The binder covers a mixed patch of its target, the Carrier domain-containing protein from Alphaproteobacteria. The middle of the patch is greasy and helical, and charged side chains and loops surround it. No laboratory measurements enter this account: structures and binding outcomes alike are computed predictions.

Target sequence: MLPVEPVENNNNMIDTIRRLLAQNGKLHAPIEKISNSADLYDAGLTPFAAIRVMLALEEAFDVEFPPEMLRRQSFSSIDAISACLAQATPIAKLRRAA

Starting design, a minibinder: SYFLRMLIYMIKGGKDFKEDIKKEKLSEKERKEVKELFDKFEKKVNEALKLYEKGELSKEEMKKYEKELFDSQDKLDKFLQ

Modelled complex:
């Protein structure tokens, strides 16, 4: 069951993003040493690792990223990922339309 | 579905890989190896997409494609610094 206010989940969102990056991003440094604004590609993220992270994010947050968000810069930092997740479409809305 | 979205993302990742690999200083042998691996990867993605759109992939076949494609990506990523 989802929490009642989105603002209370901001730290949980960032923690989840960090965990998925650590698990899938193949980064050169521990995720704890990478700031929210740091360039993830400079930290070792490859294009293929980025798509693994994108898929993991969609699964974890039950969303689909719109095609315009499948740009390199959308996943260039934890802050960028957070912004993309805020605009992503919940899967529940997609299935209800059917 | 997850499988279709995975293939779409792999196409996008492949395009980005092609741009990033151009910037790498590769030996002639490494350049040939990367090209062979990437062409094989791309062919397999397109094959899987075609079969999926026709409804001709079993769940077992989808899992086999998934493993092989991610393994190919791991090999390709080793050529990027």
């Amino acid at each position: 069951m989802l929490p009642v206010e989105p603002v209370e989940n901001n730290n949980n969102m960032i923690d989840t993003i960090r965990r998925l990056l650590a698990q899938n991003g193949k980064l050169h440094a521990p995720i704890e040493k990478i700031s929210n604004s740091a360039d993830l590609y400079d930290a070792g993220l490859t294009p293929f690792a980025a798509i693994r992270v994108m898929l993991a994010l969609e699964e974890a947050f039950d969303v689909e990223f719109p095609p315009e968000m499948l740009r390199r810069q959308s996943f260039s930092s934890i802050d960028a990922i957070s912004a993309c997740l805020a605009q992503a479409t919940p899967i529940a809305k997609l299935r209800r339309a059917a | 579905s997850y499988f279709l979205r995975m293939l779409i993302y792999m196409i996008k990742g492949g395009k980005d890989f092609k741009e990033d690999i151009k910037k790498e200083k590769l030996s002639e042998k490494e350049r040939k190896e990367v090209k062979e691996l990437f062409d094989k990867f791309e062919k397999k993605v397109n094959e899987a997409l075609k079969l999926y759109e026709k409804g001709e992939l079993s769940k077992e076949e989808m899992k086999k494609y998934e493993k092989e494609l991610f393994d190919s990506q791991d090999k390709l990523d080793k050529f990027l610094q």

On the target, Phe48, Ile51, Met54 and Leu55 form the helical center of the patch. Leu70 and Arg71 flank it from a loop, and Phe75 from another helix. Glu58 and Glu64 supply negative charge; Lys26, Arg52 and Arg72 supply positive charge. The binder's helix 1 crosses this center, with Tyr9 in its midst, Arg5 bridging to both glutamates and Asp16 and Asp20 near Pro47 and Arg72. Helix 3 adds Phe70, Gln73, Asp74, Leu76 and Asp77, while helix 2 contributes only Phe41, against Phe48.

## Round 1: Tyr9→Phe/Gly13→Ala

It seems that Tyr9→Phe/Gly13→Ala, placed in the starting design, is favorable to predicted binding, and both changes are carried forward. Tyr9 packs among target Ile51, Met54, Leu55 and Leu70 and hydrogen-bonds to Glu58. Phe9 gives up that bond but reaches Ala50, Arg71 and Phe75. Ala13 packs on Pro47, Phe48 and Ile51, which Gly13 hardly reaches. Probably the added nonpolar contact outweighs the lost hydrogen bond, though the two changes are not separated.

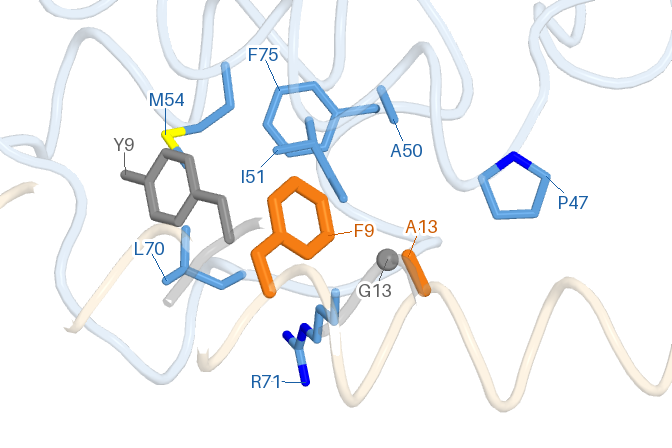
Tyr9→Phe and Gly13→Ala, old side chains gray and new ones orange, with target residues including Ile51, Met54, Leu70 and Phe75 in blue. These views use one predicted model apiece and draw its polar contacts as dashes; the text counts only contacts that most of the models share.

## Round 2: Met10→Arg/Gln73→Met

It is Met10→Arg/Gln73→Met whose consequences for binding are modelled here: binding holds, and the working design stays as it was. On helix 1, Arg10 still packs on target Ile51, as Met10 does. On helix 3, Met73 keeps Gln73's contact with Phe48 and adds Ile51. Phe9 loses Ala50, however, and Lys12 loses a hydrogen bond to the backbone of Pro67. These small exchanges may offset one another.

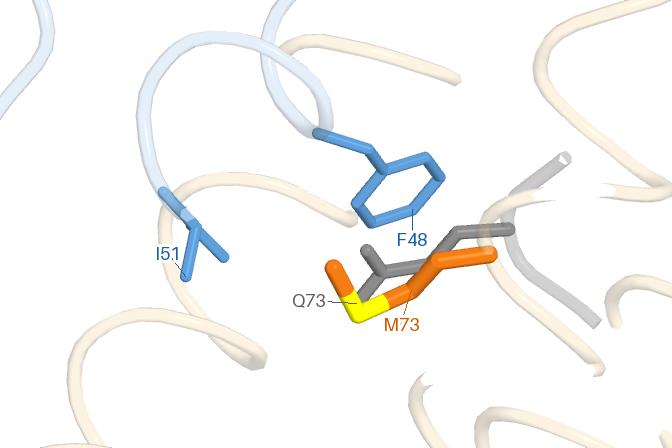
Gln73→Met beside target Phe48 and Ile51.

## Round 3: Phe9→Ile/Met10→Ser

Taken together, Phe9→Ile/Met10→Ser appears to disfavor predicted binding, and neither change is kept. Ile9 holds only Ile51 and Met54 of the target residues Phe9 packs on, losing Ala50, Leu70, Arg71 and Phe75. Ser10 makes only slight contact where Met10 packs on Ile51. Both new side chains are smaller, which probably leaves the greasy center less well covered; their separate shares are unknown.

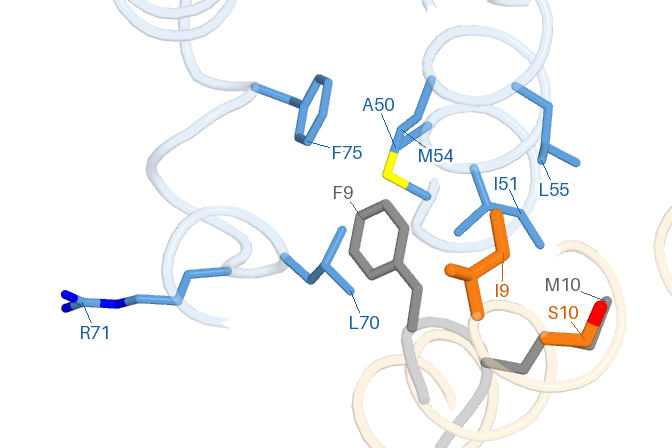
Phe9→Ile and Met10→Ser near target residues including Ile51, Met54, Leu70 and Phe75.

## Round 4: Ser1→Thr/Gln81→Arg

If we introduce Ser1→Thr/Gln81→Arg, at the two ends of the binder, what the predictions show is steady binding; the working design is unchanged. Thr1 hydrogen-bonds to target Glu64, where Ser1 has no lasting contact. Arg81, like Gln81, only brushes His28. One new polar contact at the edge is apparently too little to matter.

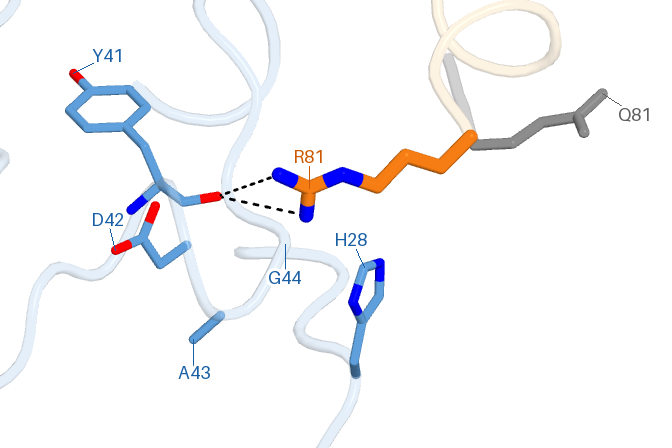
Gln81→Arg with target residues including His28, Tyr41 and Asp42.

## Round 5: Met10→Arg

It seems that Met10→Arg, placed alone in the working design, is favorable to predicted binding, and Arg10 is carried forward. Its own contact is unchanged: like Met10, it packs on target Ile51. Nearby, Met6 gains Met54, while Lys12 loses the backbone of Pro67 and Asp74 loses its salt bridge with Lys26. The contacts do not clearly explain the gain. Set against Round 2, the result hints that Met73 cancels the benefit of Arg10.

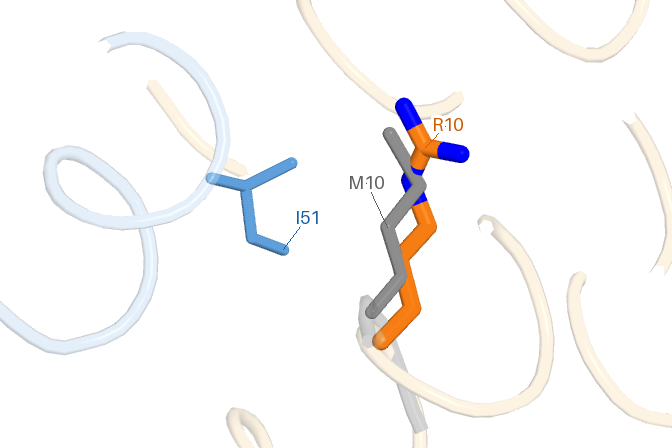
Met10→Arg beside target Ile51.

## Round 6: Asp16→Asn/Asp20→Gly

It is Asp16→Asn/Asp20→Gly whose consequences for binding are predicted here: binding worsens by a large margin, and both aspartates stay. In the working design Asp16 packs on target Pro47 and Arg72, and Asp20 forms a salt bridge with Arg72. The model of the variant is too uncertain for its contacts to be read. Removing two negative charges beside an arginine is a likely cause, but the round cannot say which matters more.

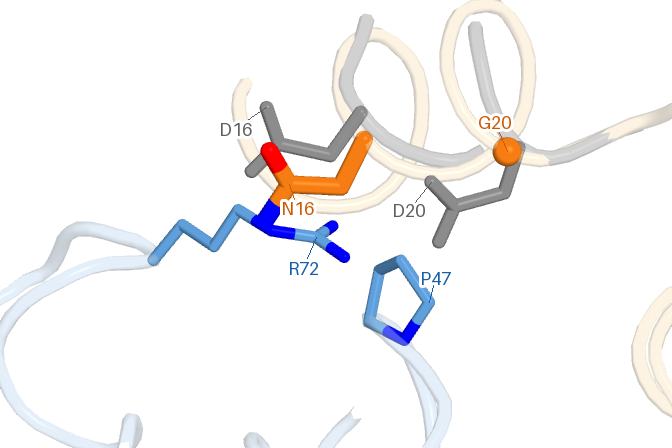
Asp16→Asn and Asp20→Gly, the variant laid onto the earlier design's pose, with target Pro47 and Arg72.

## Round 7: Tyr2→Arg/Phe79→Tyr

Taken together, Tyr2→Arg/Phe79→Tyr appears to be neutral for predicted binding, and the working design stands. Near the start of helix 1, Arg2 keeps Tyr2's packing on target Leu55 and adds a salt bridge with Glu58. On helix 3, neither Phe79 nor Tyr79 has a steady target contact. The extra charge pairing seems to bring no net advantage here.

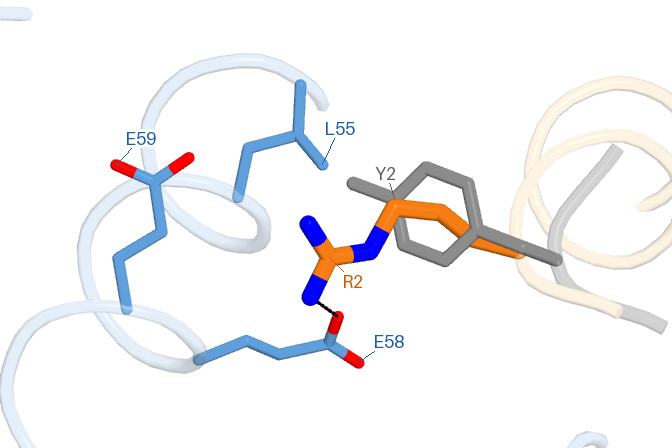
Tyr2→Arg with target Leu55, Glu58 and Glu59.

## Round 8: Tyr2→Arg/Phe41→Ala

If we introduce Tyr2→Arg/Phe41→Ala, what the predictions show is tighter binding, and both changes are carried forward. Arg2 again packs on target Leu55, this time without a steady salt bridge. Ala41 gives up Phe41's contact with Phe48, helix 2's only one. Meanwhile Arg5 and Ile8 gain Leu70, and Arg10 gains Phe48. Helix 1 perhaps settles better against the target, but the pair is not separated.

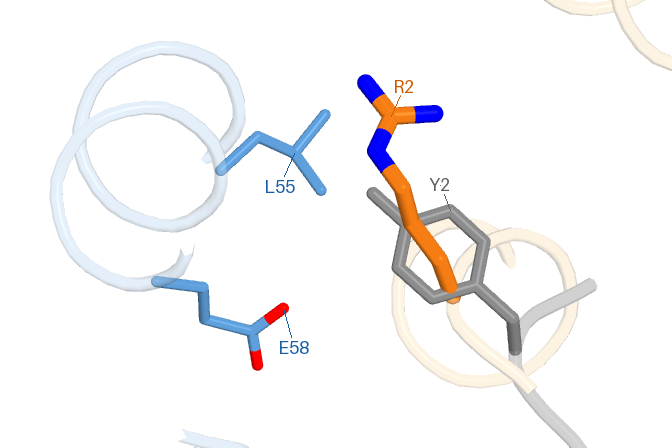
Tyr2→Arg with target Leu55 and Glu58.

## Round 9: Phe9→Met/Ala13→Tyr

It seems that Phe9→Met/Ala13→Tyr, placed in the working design, is strongly unfavorable to predicted binding; neither is kept. Met9 loses target Ala50, Arg71 and Phe75 while gaining Leu55. Tyr13 reaches Met54, Leu70 and Arg71 but leaves Phe48, and Arg5 loses its salt bridge with Glu64. The larger residue at 13 probably disturbs its neighbors, though Met9 may share the blame.

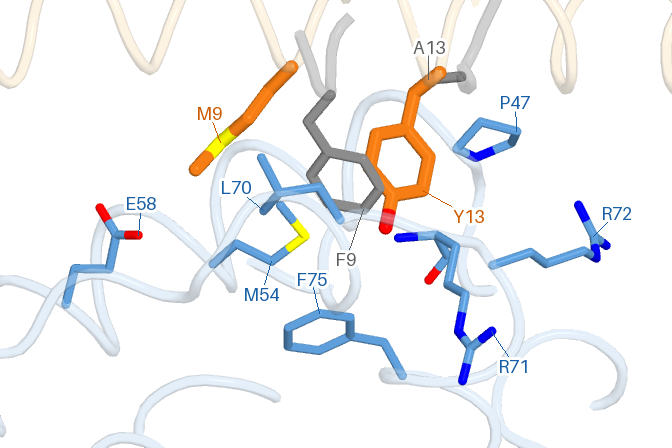
Ala13→Tyr and Phe9→Met among target residues including Pro47, Met54, Leu70 and Phe75.

## Round 10: Ala13→Leu

It is Ala13→Leu, alone, whose consequences for binding are computed here: binding worsens by a large margin, and Ala13 stays. Leu13 still packs on target Pro47 and Ile51 and gains Arg72, but loses Phe48. Since leucine is also nonpolar, the likely objection is to its size.

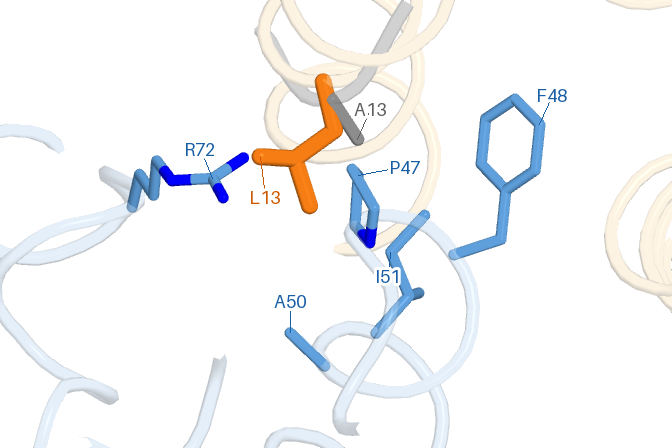
Ala13→Leu with target residues including Pro47, Phe48, Ile51 and Arg72.

## Round 11: Phe9→Tyr/Ala13→Gly

Taken together, Phe9→Tyr/Ala13→Gly, which restores the starting residues at both positions, appears to disfavor predicted binding heavily. The working design is kept. Tyr9 regains its hydrogen bond to target Glu58 but loses Ala50, Arg71 and Phe75; Gly13 has only faint contact with Pro47, Phe48 and Ile51. This agrees with Round 1: the polar contact probably does not repay the lost nonpolar ones.

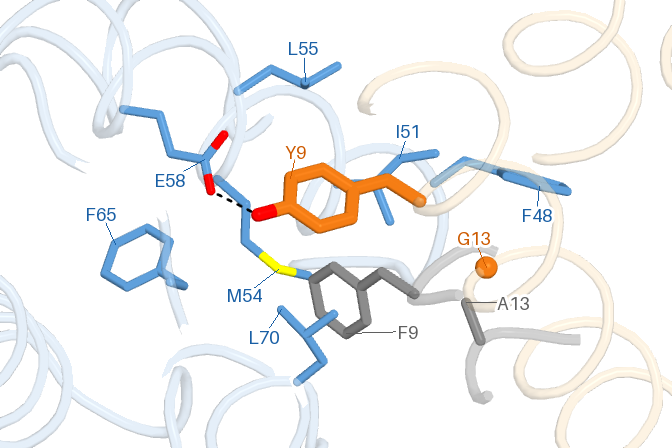
Phe9→Tyr and Ala13→Gly near target residues including Phe48, Ile51, Met54 and Glu58.

## Round 12: Ala13→Phe/Gly14→Val

If we introduce Ala13→Phe/Gly14→Val, what the predictions show is much looser binding, and the working design remains. Phe13 reaches target Ala50, Met54, Leu70, Arg71 and Phe75, residues that mostly belong to Phe9, and drops Phe48 and Ile51. Val14 has no steady contact. Bulk at 13 again looks poorly suited, although Val14 could contribute.

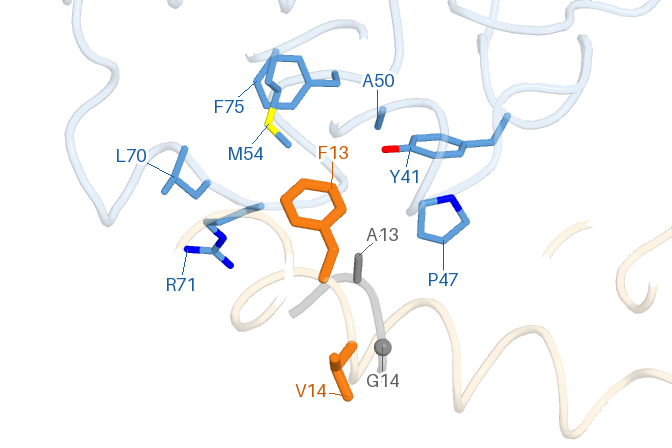
Ala13→Phe and Gly14→Val with target residues including Pro47, Met54, Leu70 and Phe75.

## Round 13: Arg10→Lys

It seems that Arg10→Lys, placed alone in the working design, is strongly unfavorable to predicted binding, so Arg10 stays. Lys10 packs on target Ile51 but no longer on Phe48. The charge is the same, so charge alone cannot explain arginine's advantage; its larger end group may cover the surface better. One lost contact still seems a thin explanation for so large a drop.

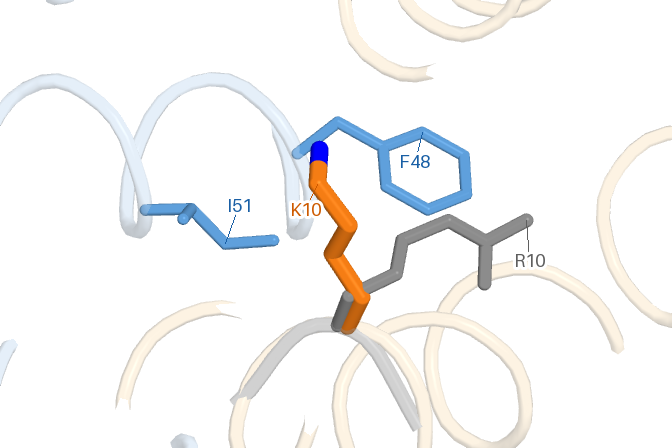
Arg10→Lys beside target Phe48 and Ile51.

## Round 14: Asp20→Glu/Gln73→Glu

It is Asp20→Glu/Gln73→Glu whose consequences for binding are modelled here: binding worsens, and neither change is kept. Glu20 preserves the salt bridge with target Arg72 and adds Pro47; Glu73 still packs on Phe48. Elsewhere, Ile8 loses Leu70 and Arg10 loses Phe48. A charged residue against Phe48 may be the weak point, but the pair leaves this open.

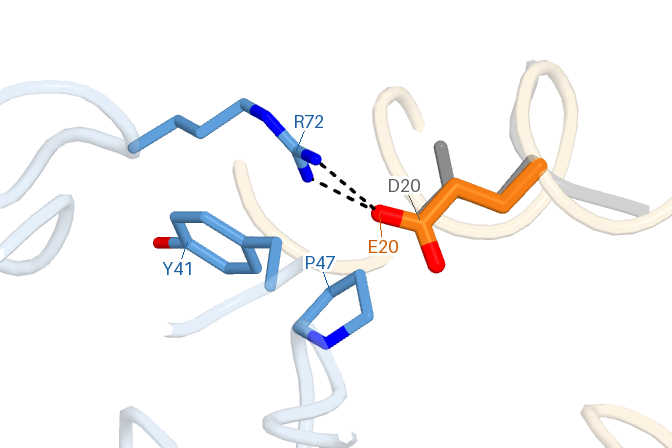
Asp20→Glu with target Tyr41, Pro47 and Arg72.

## Round 15: Phe70→Leu/Gln73→Met

Taken together, Phe70→Leu/Gln73→Met appears to disfavor predicted binding, and the working design stands. On helix 3, Phe70 packs on target Ile51, Arg52 and Leu55; Leu70 keeps only Arg52. Met73 holds Phe48 and adds Ile51. The smaller, non-aromatic Leu70 probably covers less surface, and Met73 does not make up for it.

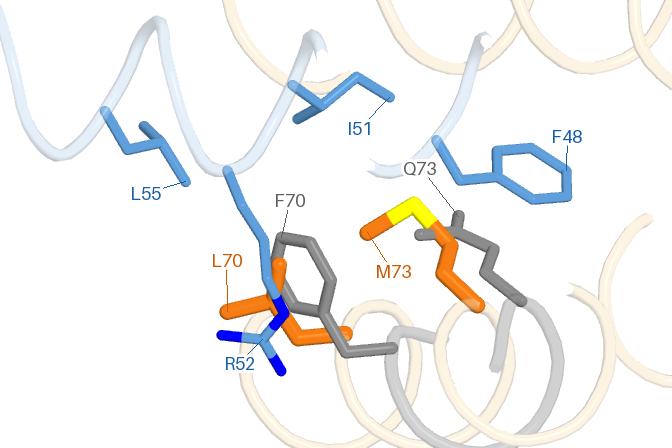
Phe70→Leu and Gln73→Met with target Phe48, Ile51, Arg52 and Leu55.

## Round 16: Phe17→Ile

If we introduce Phe17→Ile alone, what the predictions show is looser binding, and Phe17 stays. Ile17 keeps the contact with target Phe48 and even adds Pro47, while distant Leu80 loses Thr46. The loss of an aromatic ring facing Phe48 may matter more than the number of neighbors touched.

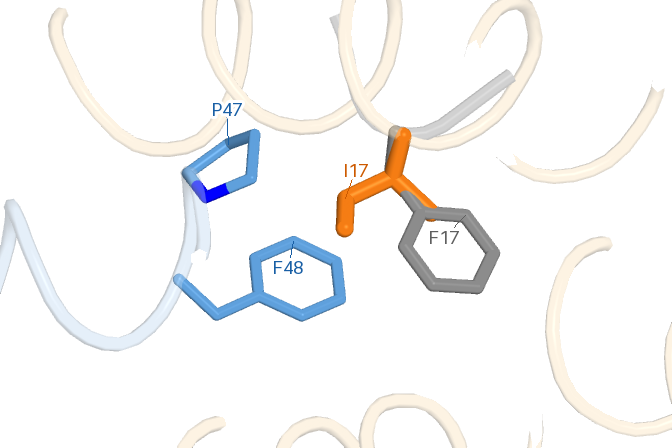
Phe17→Ile beside target Pro47 and Phe48.

## Round 17: Ile8→Asp/Phe17→Leu

It seems that Ile8→Asp/Phe17→Leu, placed in the working design, is strongly unfavorable to predicted binding; neither is carried forward. Ile8 packs on target Leu70, which Asp8 scarcely meets. Leu17, like Ile17 before it, touches Pro47 and Phe48. A charged side chain is a poor match for Leu70 and probably adds to the cost of losing Phe17.

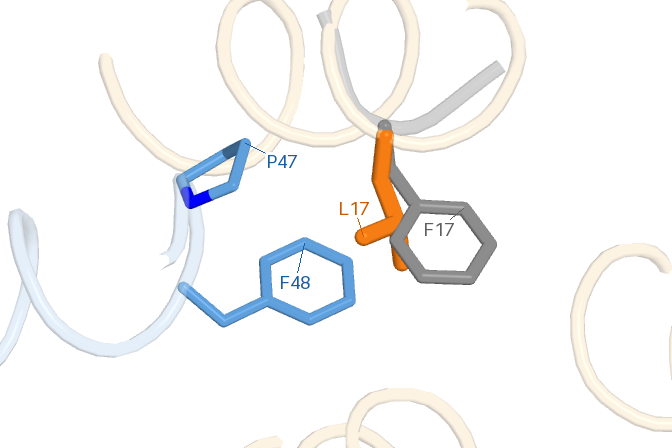
Phe17→Leu beside target Pro47 and Phe48.

## Round 18: Glu66→Pro/Gln73→Glu

It is Glu66→Pro/Gln73→Glu whose consequences for binding are predicted here: binding worsens, and the working design is retained. Glu66 has only marginal contact with target Leu55, and Pro66 has none. Glu73 still packs on Phe48, but Phe70 loses Ile51 and Ile8 loses Leu70. Proline fits poorly within a helix, so it may disturb helix 3; Glu73 cannot be excluded.

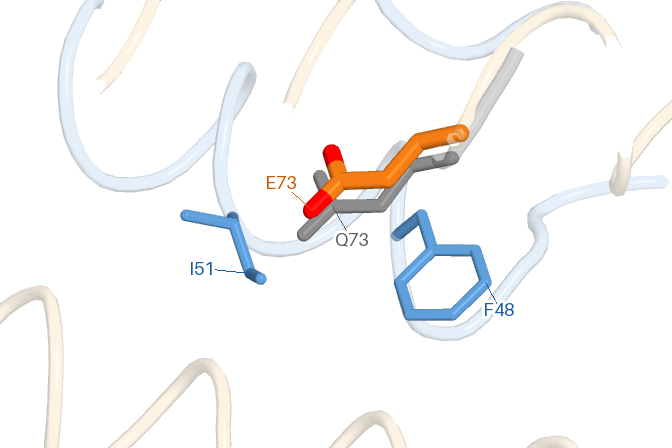
Gln73→Glu with target Phe48 and Ile51.

## The best design

The overall best is the design from Round 8, predicted to bind far better than the start. It carries Arg2, Phe9, Arg10, Ala13 and Ala41.

Final sequence: SRFLRMLIFRIKAGKDFKEDIKKEKLSEKERKEVKELFDKAEKKVNEALKLYEKGELSKEEMKKYEKELFDSQDKLDKFLQ

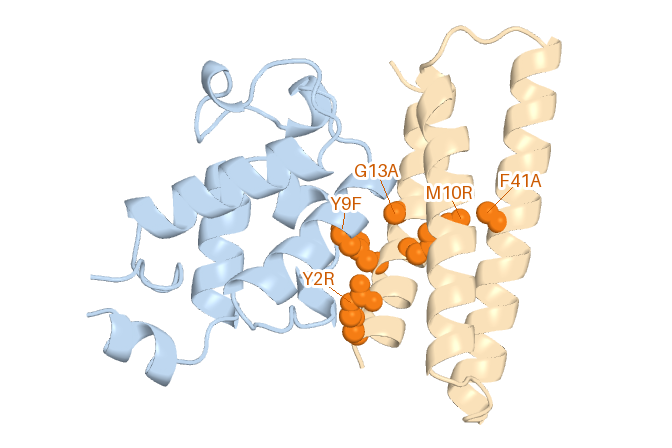
The whole final complex, target pale blue and binder pale orange, with side chains that differ from the start as orange spheres.

## What this target wants from a binder

The predictions favor a helix 1 that fills the target's nonpolar center closely. Position 9 wants phenylalanine: tyrosine, isoleucine and methionine all accompany weaker predictions, though always beside a second change. Position 13 wants alanine. Leucine alone is heavily penalized, and glycine, tyrosine and phenylalanine also fare badly in pairs. Position 10 favors arginine over both methionine and lysine in single changes, for reasons the contacts only partly show.

Around that center, Phe17 is preferred over isoleucine, and probably over leucine, against target Phe48. Phe70 and Ile8 look worth keeping as nonpolar contacts, on paired evidence only. Asp16 and Asp20 suit the neighborhood of Arg72, and losing both together is costly. At position 73, neither methionine nor glutamate yields a gain in any combination, so glutamine is the safer choice.

Position 2 accepts arginine, and position 41 can apparently give up its aromatic ring when Arg2 is present. What to avoid is bulk at 13, shrinkage at 9 and, more tentatively, negative charge facing Leu70 or Phe48. A new polar contact is no guarantee of tighter predicted binding, especially when nonpolar contact is lost to make it.